Researcher: The target is a DUF5511 family protein from the Terrabacteria group, possibly just one domain of it, and the binder is a nanobody.

Target sequence: MSKESAGNLYFIEFVDVSKQSIHLWDFIDNKKSIYIGTPEEIKFYNAAFEEAMEYNIYLFVEYDTDNKSIVH

Starting nanobody: QVQLQESGGGLVQAGGSLRLSCAASGRTFSIYYMGWFRQAPGKEREFVAAVRWIDGKTYYADSVKGRFTISRDNAKNTVFLQMNSLKPEDTAVYYCAGFVLVSSSGYSVLYLYWGKGTQVTVSS

A model of the two together, with the target as the first chain:
Amino acid sequence: MSKESAGNLYFIEFVDVSKQSIHLWDFIDNKKSIYIGTPEEIKFYNAAFEEAMEYNIYLFVEYDTDNKSIVH
Amino acid sequence: QVQLQESGGGLVQAGGSLRLSCAASGRTFSIYYMGWFRQAPGKEREFVAAVRWIDGKTYYADSVKGRFTISRDNAKNTVFLQMNSLKPEDTAVYYCAGFVLVSSSGYSVLYLYWGKGTQVTVSS
């Protein structure tokens, strides 16, 4: 993906399956965003988040604030 | 699997400098960012600095901007943290961090891994 239009590194604070959302925090720039995803996408991130919580691992995504999308 | 080994910690007077190093080994091709976190006694680990591997873009916590510089050795999976104008508040265990890409079904997420840490103590 394009680096110039790619987002910053965002911490996954939590995943809210009921609202199909991922709560993201760019603690470097202190910006917060809420990403709304498809059920399949949320299922993936929720599984990763639950595993991360079990092993005390922090999760991040590259998030493009201009396009409101997770960079893959 | 990635292994991270920190070095360079120690005791230094306020106003002084230290240079930390971290070498990554193992499945290093999955590392997309490397950086540093720190943890003072009784506090949560906090972000310090990171470098994005593909283009070398750097990121800093506000508390260290202008005093700390993260850099990398392009030929090796090694990052450095140059810490200048040190304050007693910088006293902490410093952990090297690797951000490892995990992908499945077209989705991806970065897992943060870190080493055993190196102690930095800044005396007044």
């Amino acid at each position: 993906m394009s680096k110039e239009s790619a987002g910053n590194l965002y911490f996954i604070e939590f995943v809210d399956v009921s609202k199909q959302s991922i709560h993201l925090w760019d603690f470097i720039d202190n910006k917060k965003s809420i990403y709304i995803g498809t059920p399949e996408e949320i299922k993936f991130y929720n599984a990763a988040f639950e595993e991360a919580m079990e092993y005390n691992i922090y999760l991040f995504v590259e998030y493009d604030t201009d396009n409101k999308s997770i960079v893959h | 699997q990635v292994q991270l080994q920190e070095s360079g910690g120690g005791l230094v007077q306020a106003g002084g400098s230290l240079r930390l190093s971290c070498a990554a080994s193992g499945r290093t091709f999955s590392i997309y960012y490397m950086g540093w976190f720190r943890q003072a006694p009784g506090k949560e680990r906090e972000f310090v600095a990171a470098v994005r591997w593909i283009d070398g873009k750097t990121y800093y916590a506000d508390s260290v901007k202008g005093r700390f510089t993260i850099s990398r050795d392009n030929a090796k999976n090694t990052v450095f943290l140059q810490m200048n104008s040190l304050k007693p508040e910088d006293t902490a265990v410093y952990y090297c961090a690797g951000f490892v890409l995990v992908s499945s079904s077209g989705y991806s997420v970065l897992y943060l891994y870190w080493g055993k840490g190196t102690q930095v103590t800044v005396s007044s």

Where is the site?

Modeller: It spans a helix carrying target F44 and Y45, the strand around target F60, and nearby loops. The nanobody's CDR3 lies along the helix and strand, CDR1 and CDR2 reach target E62, and framework residues meet target F27, I28 and Y58. Numbering is sequential along each chain and follows no antibody scheme. All structures and binding effects here are inferred by computation, not observed.

Researcher: What does the mutation S108→T do in CDR3?

Modeller: It ranks about level with the starting design, which stays the current lead. Threonine keeps the backbone hydrogen bonds to target Y45 and H72. It trades serine's side-chain bond to H72 for one to the backbone of target V71, and rests against H72, apparently an even exchange.

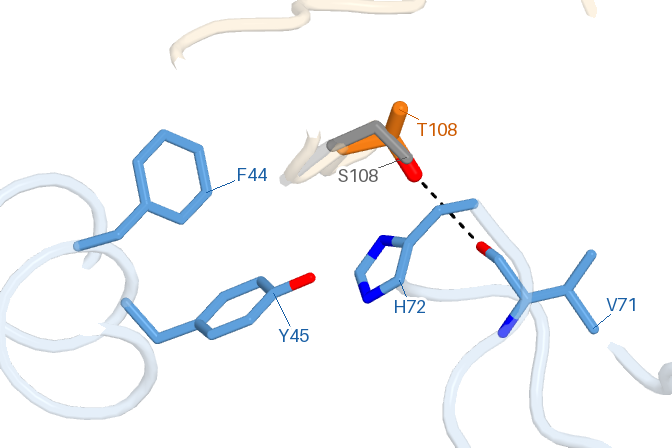
S108→T near target Y45, V71 and H72, with the old side chain gray, the new one orange and target residues blue. Only one of the repeated predictions is pictured each time, with dashes for its possible hydrogen bonds; the text follows the consensus of the predictions, so the two can differ.

Researcher: And V109→I/L110→P, further along that loop?

Modeller: That variant ranks far lower. Binder V109 normally sits against target F44, Y45 and L59, while L110 pairs backbone to backbone with target F60. The variant has no reliable pose, so its contacts are unknown. Proline lacks an amide hydrogen and could disrupt that pairing, but its effect can't be separated from isoleucine's.

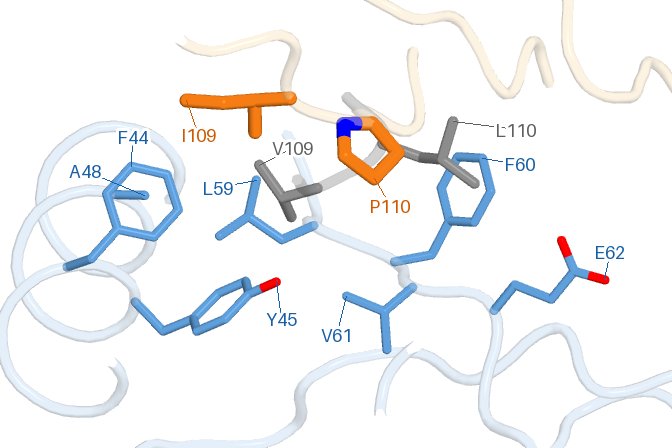
V109→I/L110→P with target F44, Y45, L59 and F60.

Researcher: What about V109→E alone?

Modeller: It is computed to be strongly unfavorable, and the prediction cannot place it with confidence. Valine's target neighbours, F44, Y45 and L59, form a largely hydrophobic patch, where burying a carboxylate would probably be costly.

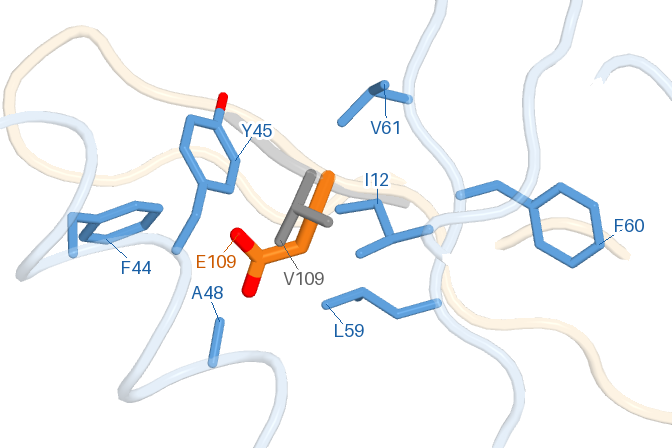
V109→E with target F44, Y45 and L59.

Researcher: How does I54→M fare in CDR2?

Modeller: The ranking is essentially unchanged. Neither isoleucine nor methionine makes lasting contact with the target, so this hydrophobic swap seems to have little to act on.

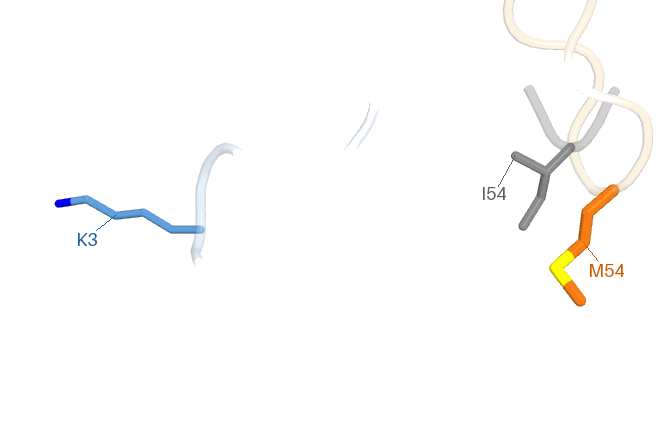
I54→M with target K3.

Researcher: What happens with V109→Q?

Modeller: It comes out far behind in the prediction. Glutamine still touches target F44 and L59 but loses Y45. Nearby, binder Y107 shifts its packing from target E40 to Y45, and binder Y111 loses its hydrogen bond to target E51. Glutamine is neutral, so charge can't be the whole problem at this position: a longer, polar side chain seems to fit badly where compact valine sits.

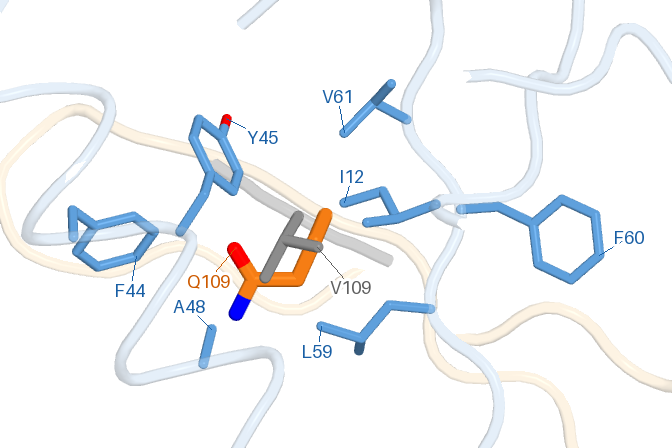
V109→Q with target F44, Y45 and L59.

Researcher: And R52→H/Y111→S, across CDR2 and CDR3?

Modeller: The pair ranks about the same as the current lead. Binder R52's salt bridge to target E62 dwindles to a faint touch. Y111 hydrogen-bonds to target E51 and lies against I57 and L59, whereas serine only grazes that strand region. Binder S108 also loses its backbone bond to target H72. The contacts don't explain why so much loss is tolerated, though it suggests neither original side chain is essential.

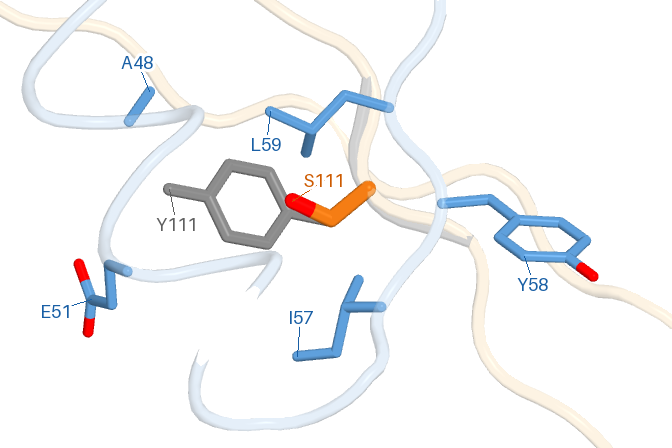
Y111→S with target E51, I57, Y58 and L59.

Researcher: How does L112→I compare, in CDR3?

Modeller: It ranks lower. Both residues form a backbone hydrogen bond with target Y58 and lie against Y58 and F60, so the contacts give no reason. Isoleucine branches closer to the backbone, which may fit those two rings less well.

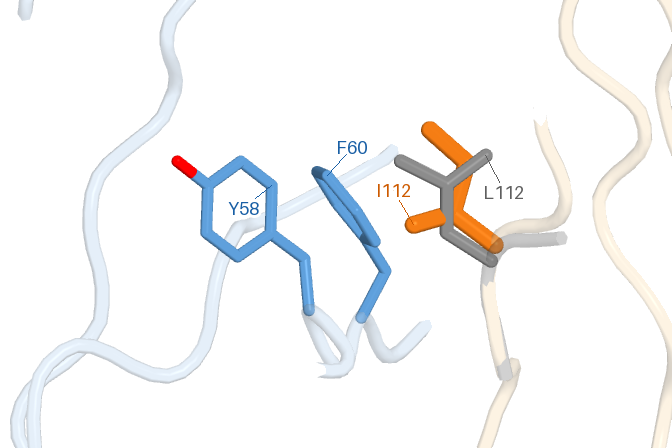
L112→I with target Y58 and F60.

Researcher: What does S104→G/Y111→A do to CDR3?

Modeller: It comes out even in the prediction. Glycine gives up most of serine's contact with target F44. Alanine loses the bond to target E51 and merely brushes I57, Y58 and L59, and binder S108's backbone bond to target H72 goes too. Again, tyrosine at 111 looks dispensable.

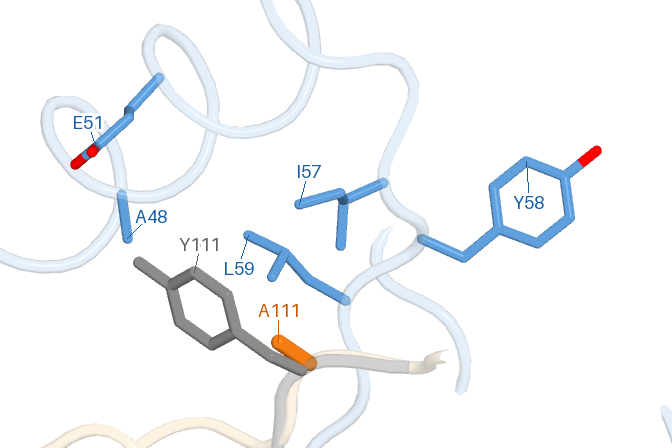
Y111→A with target E51, I57, Y58 and L59.

Researcher: What about Y32→R in CDR1?

Modeller: That ranks higher and becomes the current lead, so R32 is carried forward. Neither tyrosine nor arginine holds a steady target contact here, which leaves the gain unexplained. The target is acidic overall, so an added positive charge might help at a distance, but that is conjecture.

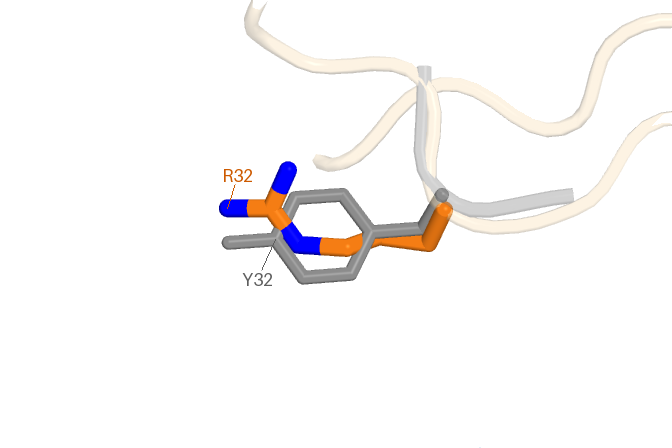
Y32→R, with no target residue close enough to be drawn.

Researcher: On that background, how does K57→D/L112→F do?

Modeller: It is computed to be unfavorable. Binder K57, in CDR2, only skims target E4, and aspartate loses that touch. Phenylalanine keeps leucine's backbone bond to target Y58 and its packing with Y58 and F60. The charge reversal near an acidic target could be responsible, or the bulkier ring, or both.

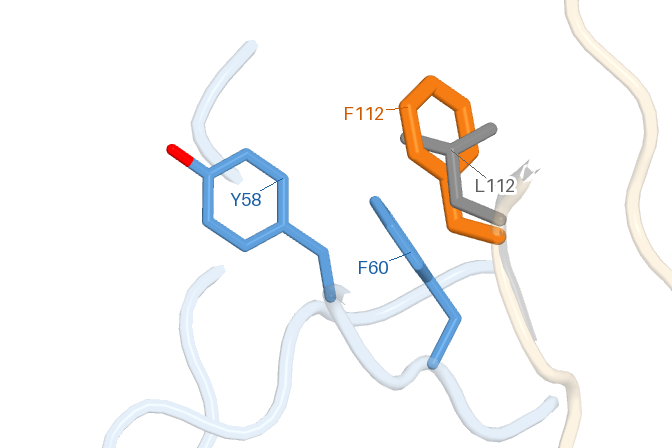
L112→F with target Y58 and F60.

Researcher: And Y107→K/L112→M, both in CDR3?

Modeller: The ranking hardly moves, and the current lead stays. Lysine lies along target E40, E41 and F44 as tyrosine does, plausibly using its long hydrocarbon stem. Methionine preserves the contacts with target Y58 and F60, and its flexible chain may mimic leucine well.

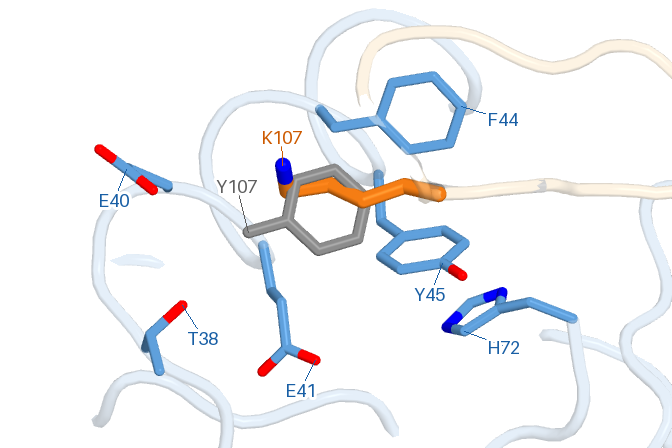
Y107→K with target E40, E41 and F44.

Researcher: What does S108→T do with R32 present?

Modeller: It ranks level once more. In the current lead, serine has only its backbone bond to target Y45. Threonine keeps that, adds hydrogen bonds to target H72 and the V71 backbone, and leans on H72. These extra contacts with the end of the target chain bring no predicted benefit.

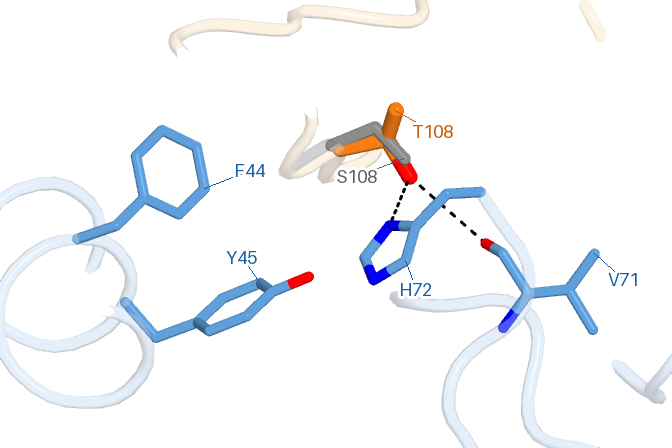
S108→T with target Y45, V71 and H72.

Researcher: How does L110→F fare?

Modeller: It comes out behind in the prediction. Phenylalanine retains the backbone pairing and packing with target F60, and also reaches target L9, V61 and E62. Touching more residues need not mean fitting better, and the ring may crowd a space that suits leucine.

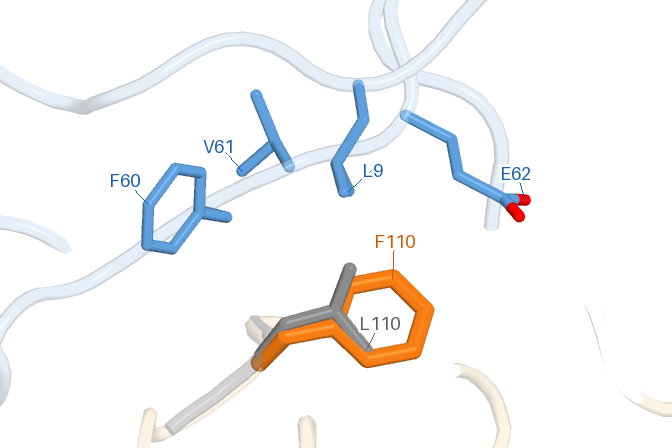
L110→F with target L9, F60, V61 and E62.

Researcher: What about Y107→K/L112→Y?

Modeller: This variant ranks lower. Lysine keeps the packing on target E40, E41 and F44 and adds a salt bridge to E40, while tyrosine keeps the contacts with target Y58 and F60. Elsewhere, binder R32 gains a salt bridge to target E62 and binder Y59 leaves target I28. The same lysine ranks level when paired with M112, which points to Y112, perhaps too bulky or rigid beside the target's rings.

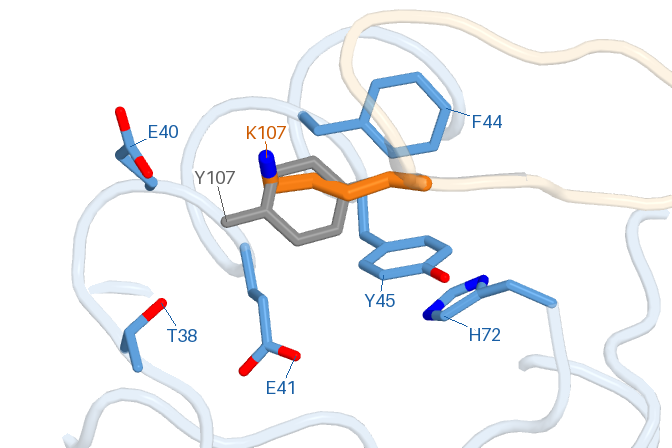
Y107→K with target E40, E41 and F44.

Researcher: And Y59→D in CDR2?

Modeller: The predicted effect is neutral, so it is not kept. Aspartate still contacts target I28, suggesting that the ring isn't needed there. The salt bridge from binder R32 to target E62 appears here too, without lifting the rank.

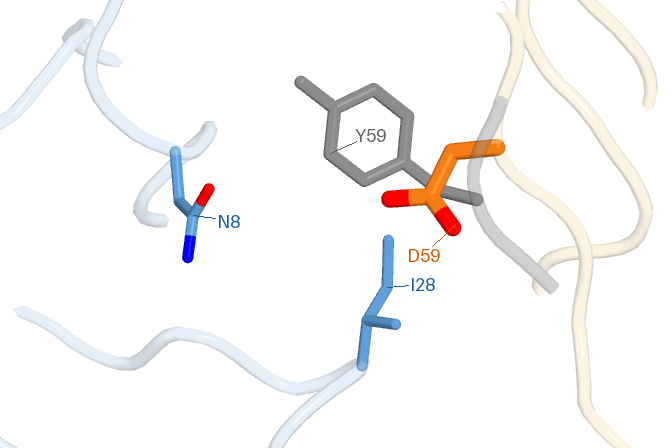
Y59→D with target N8 and I28.

Researcher: What does L101→A/S103→T do in CDR3?

Modeller: It is computed to be favorable and becomes the current lead, with both mutations joining R32. Neither position steadily touches the target, before or after. Binder R32 gains the salt bridge to target E62, but that also occurs in variants that don't improve, so it is an incomplete explanation. The pair may help shape the loop, and neither mutation can be credited alone.

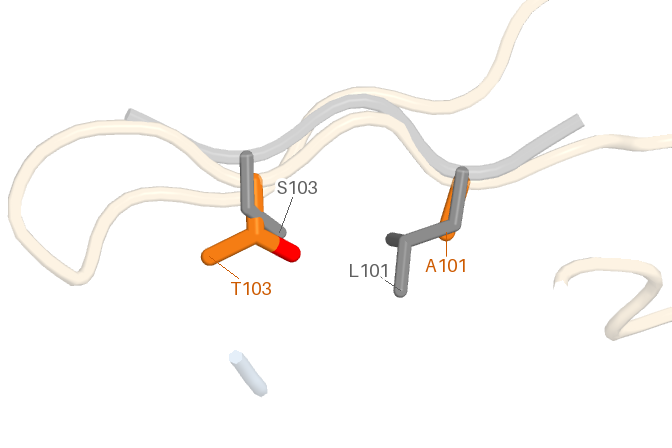
L101→A/S103→T, with no target residue close enough to be drawn.

Researcher: How does S108→Y compare with that?

Modeller: It ranks lower. Tyrosine keeps the backbone bond to target Y45 and still rests on H72, but the backbone bond to H72 is lost, as is binder Y107's packing with target Y45. Since threonine is tolerated, size is the likely difficulty.

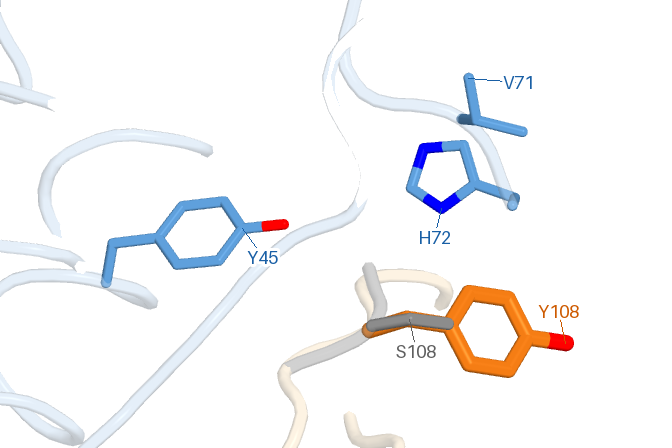
S108→Y with target Y45, V71 and H72.

Researcher: And V102→I/S104→G in the same loop?

Modeller: That comes out neither ahead nor behind. Valine has no steady target contact, and isoleucine just reaches target F44, while glycine loses most of serine's packing with that ring. Both changes appear peripheral, and the current lead stands.

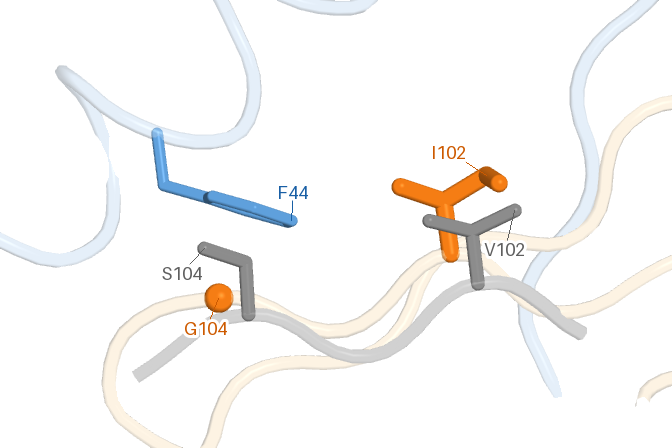
V102→I/S104→G with target F44.

Researcher: What happens with Y33→F/L110→D, in CDR1 and CDR3?

Modeller: It ranks far lower. Phenylalanine stays against target L9 and E62 but lacks the hydroxyl that bonds to E62. Aspartate keeps the backbone pairing and contact with target F60, but puts a charge against that ring. Binder R52 replaces R32 in the salt bridge to E62, binder Y59 gains contact with target N8, and binder S108 stops packing with target H72. Either the lost hydroxyl or the poorly placed charge could account for the drop.

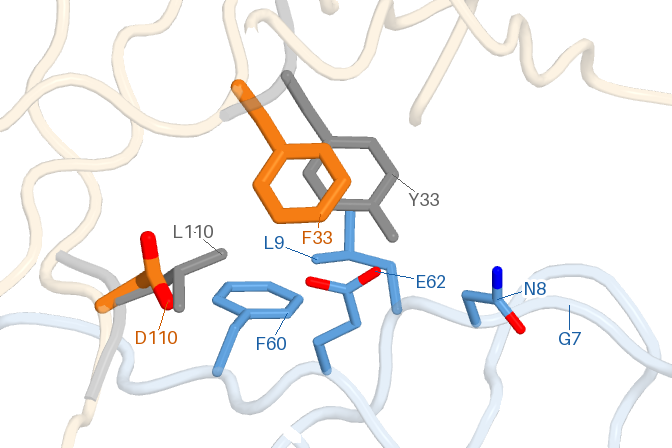
Y33→F/L110→D with target L9, F60 and E62.

Researcher: Which design is best overall?

Modeller: The one carrying Y32→R/L101→A/S103→T. It ranks far higher than the start, and its interface is predicted with confidence.

Final nanobody: QVQLQESGGGLVQAGGSLRLSCAASGRTFSIRYMGWFRQAPGKEREFVAAVRWIDGKTYYADSVKGRFTISRDNAKNTVFLQMNSLKPEDTAVYYCAGFVAVTSSGYSVLYLYWGKGTQVTVSS

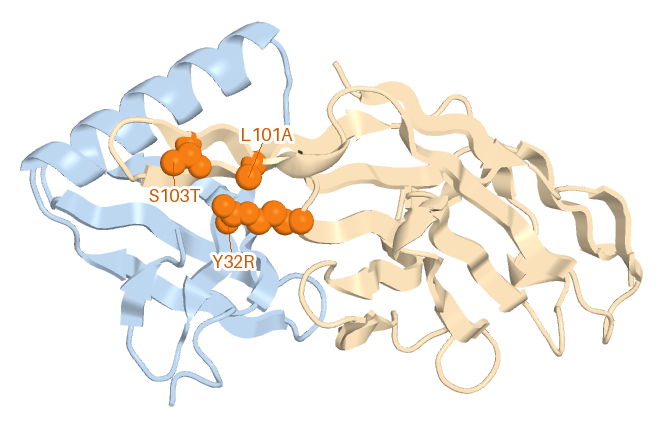
The final complex, with the target pale blue, the binder pale orange and side chains that differ from the start as orange spheres.

Researcher: So what does this target want from a binder?

Modeller: The predictions favor a CDR3 that pairs its backbone with target F60 and Y58 through binder positions 110 and 112, and presents hydrophobic side chains of moderate size. That means valine at 109 against target F44, Y45 and L59, leucine at 110, and leucine or perhaps methionine at 112. Position 108 suits small serine or threonine.

Around that core, the best design keeps binder Y33 and F99 on target L9, with Y33 also bonding to target E62. Framework F37 and F47 cover target F27, and W114 meets target Y58, though those three and F99 are never varied. Binder positions 54, 59, 104, 107 and 111 look more forgiving. The gains come from outside the original contacts, with arginine at 32 and the A101/T103 pair.

The predictions argue against long polar or charged residues at 109, aromatic rings at 108, 110 and probably 112, and isoleucine at 112. Proline and aspartate at 110 are suspect too, although each appears only alongside another mutation.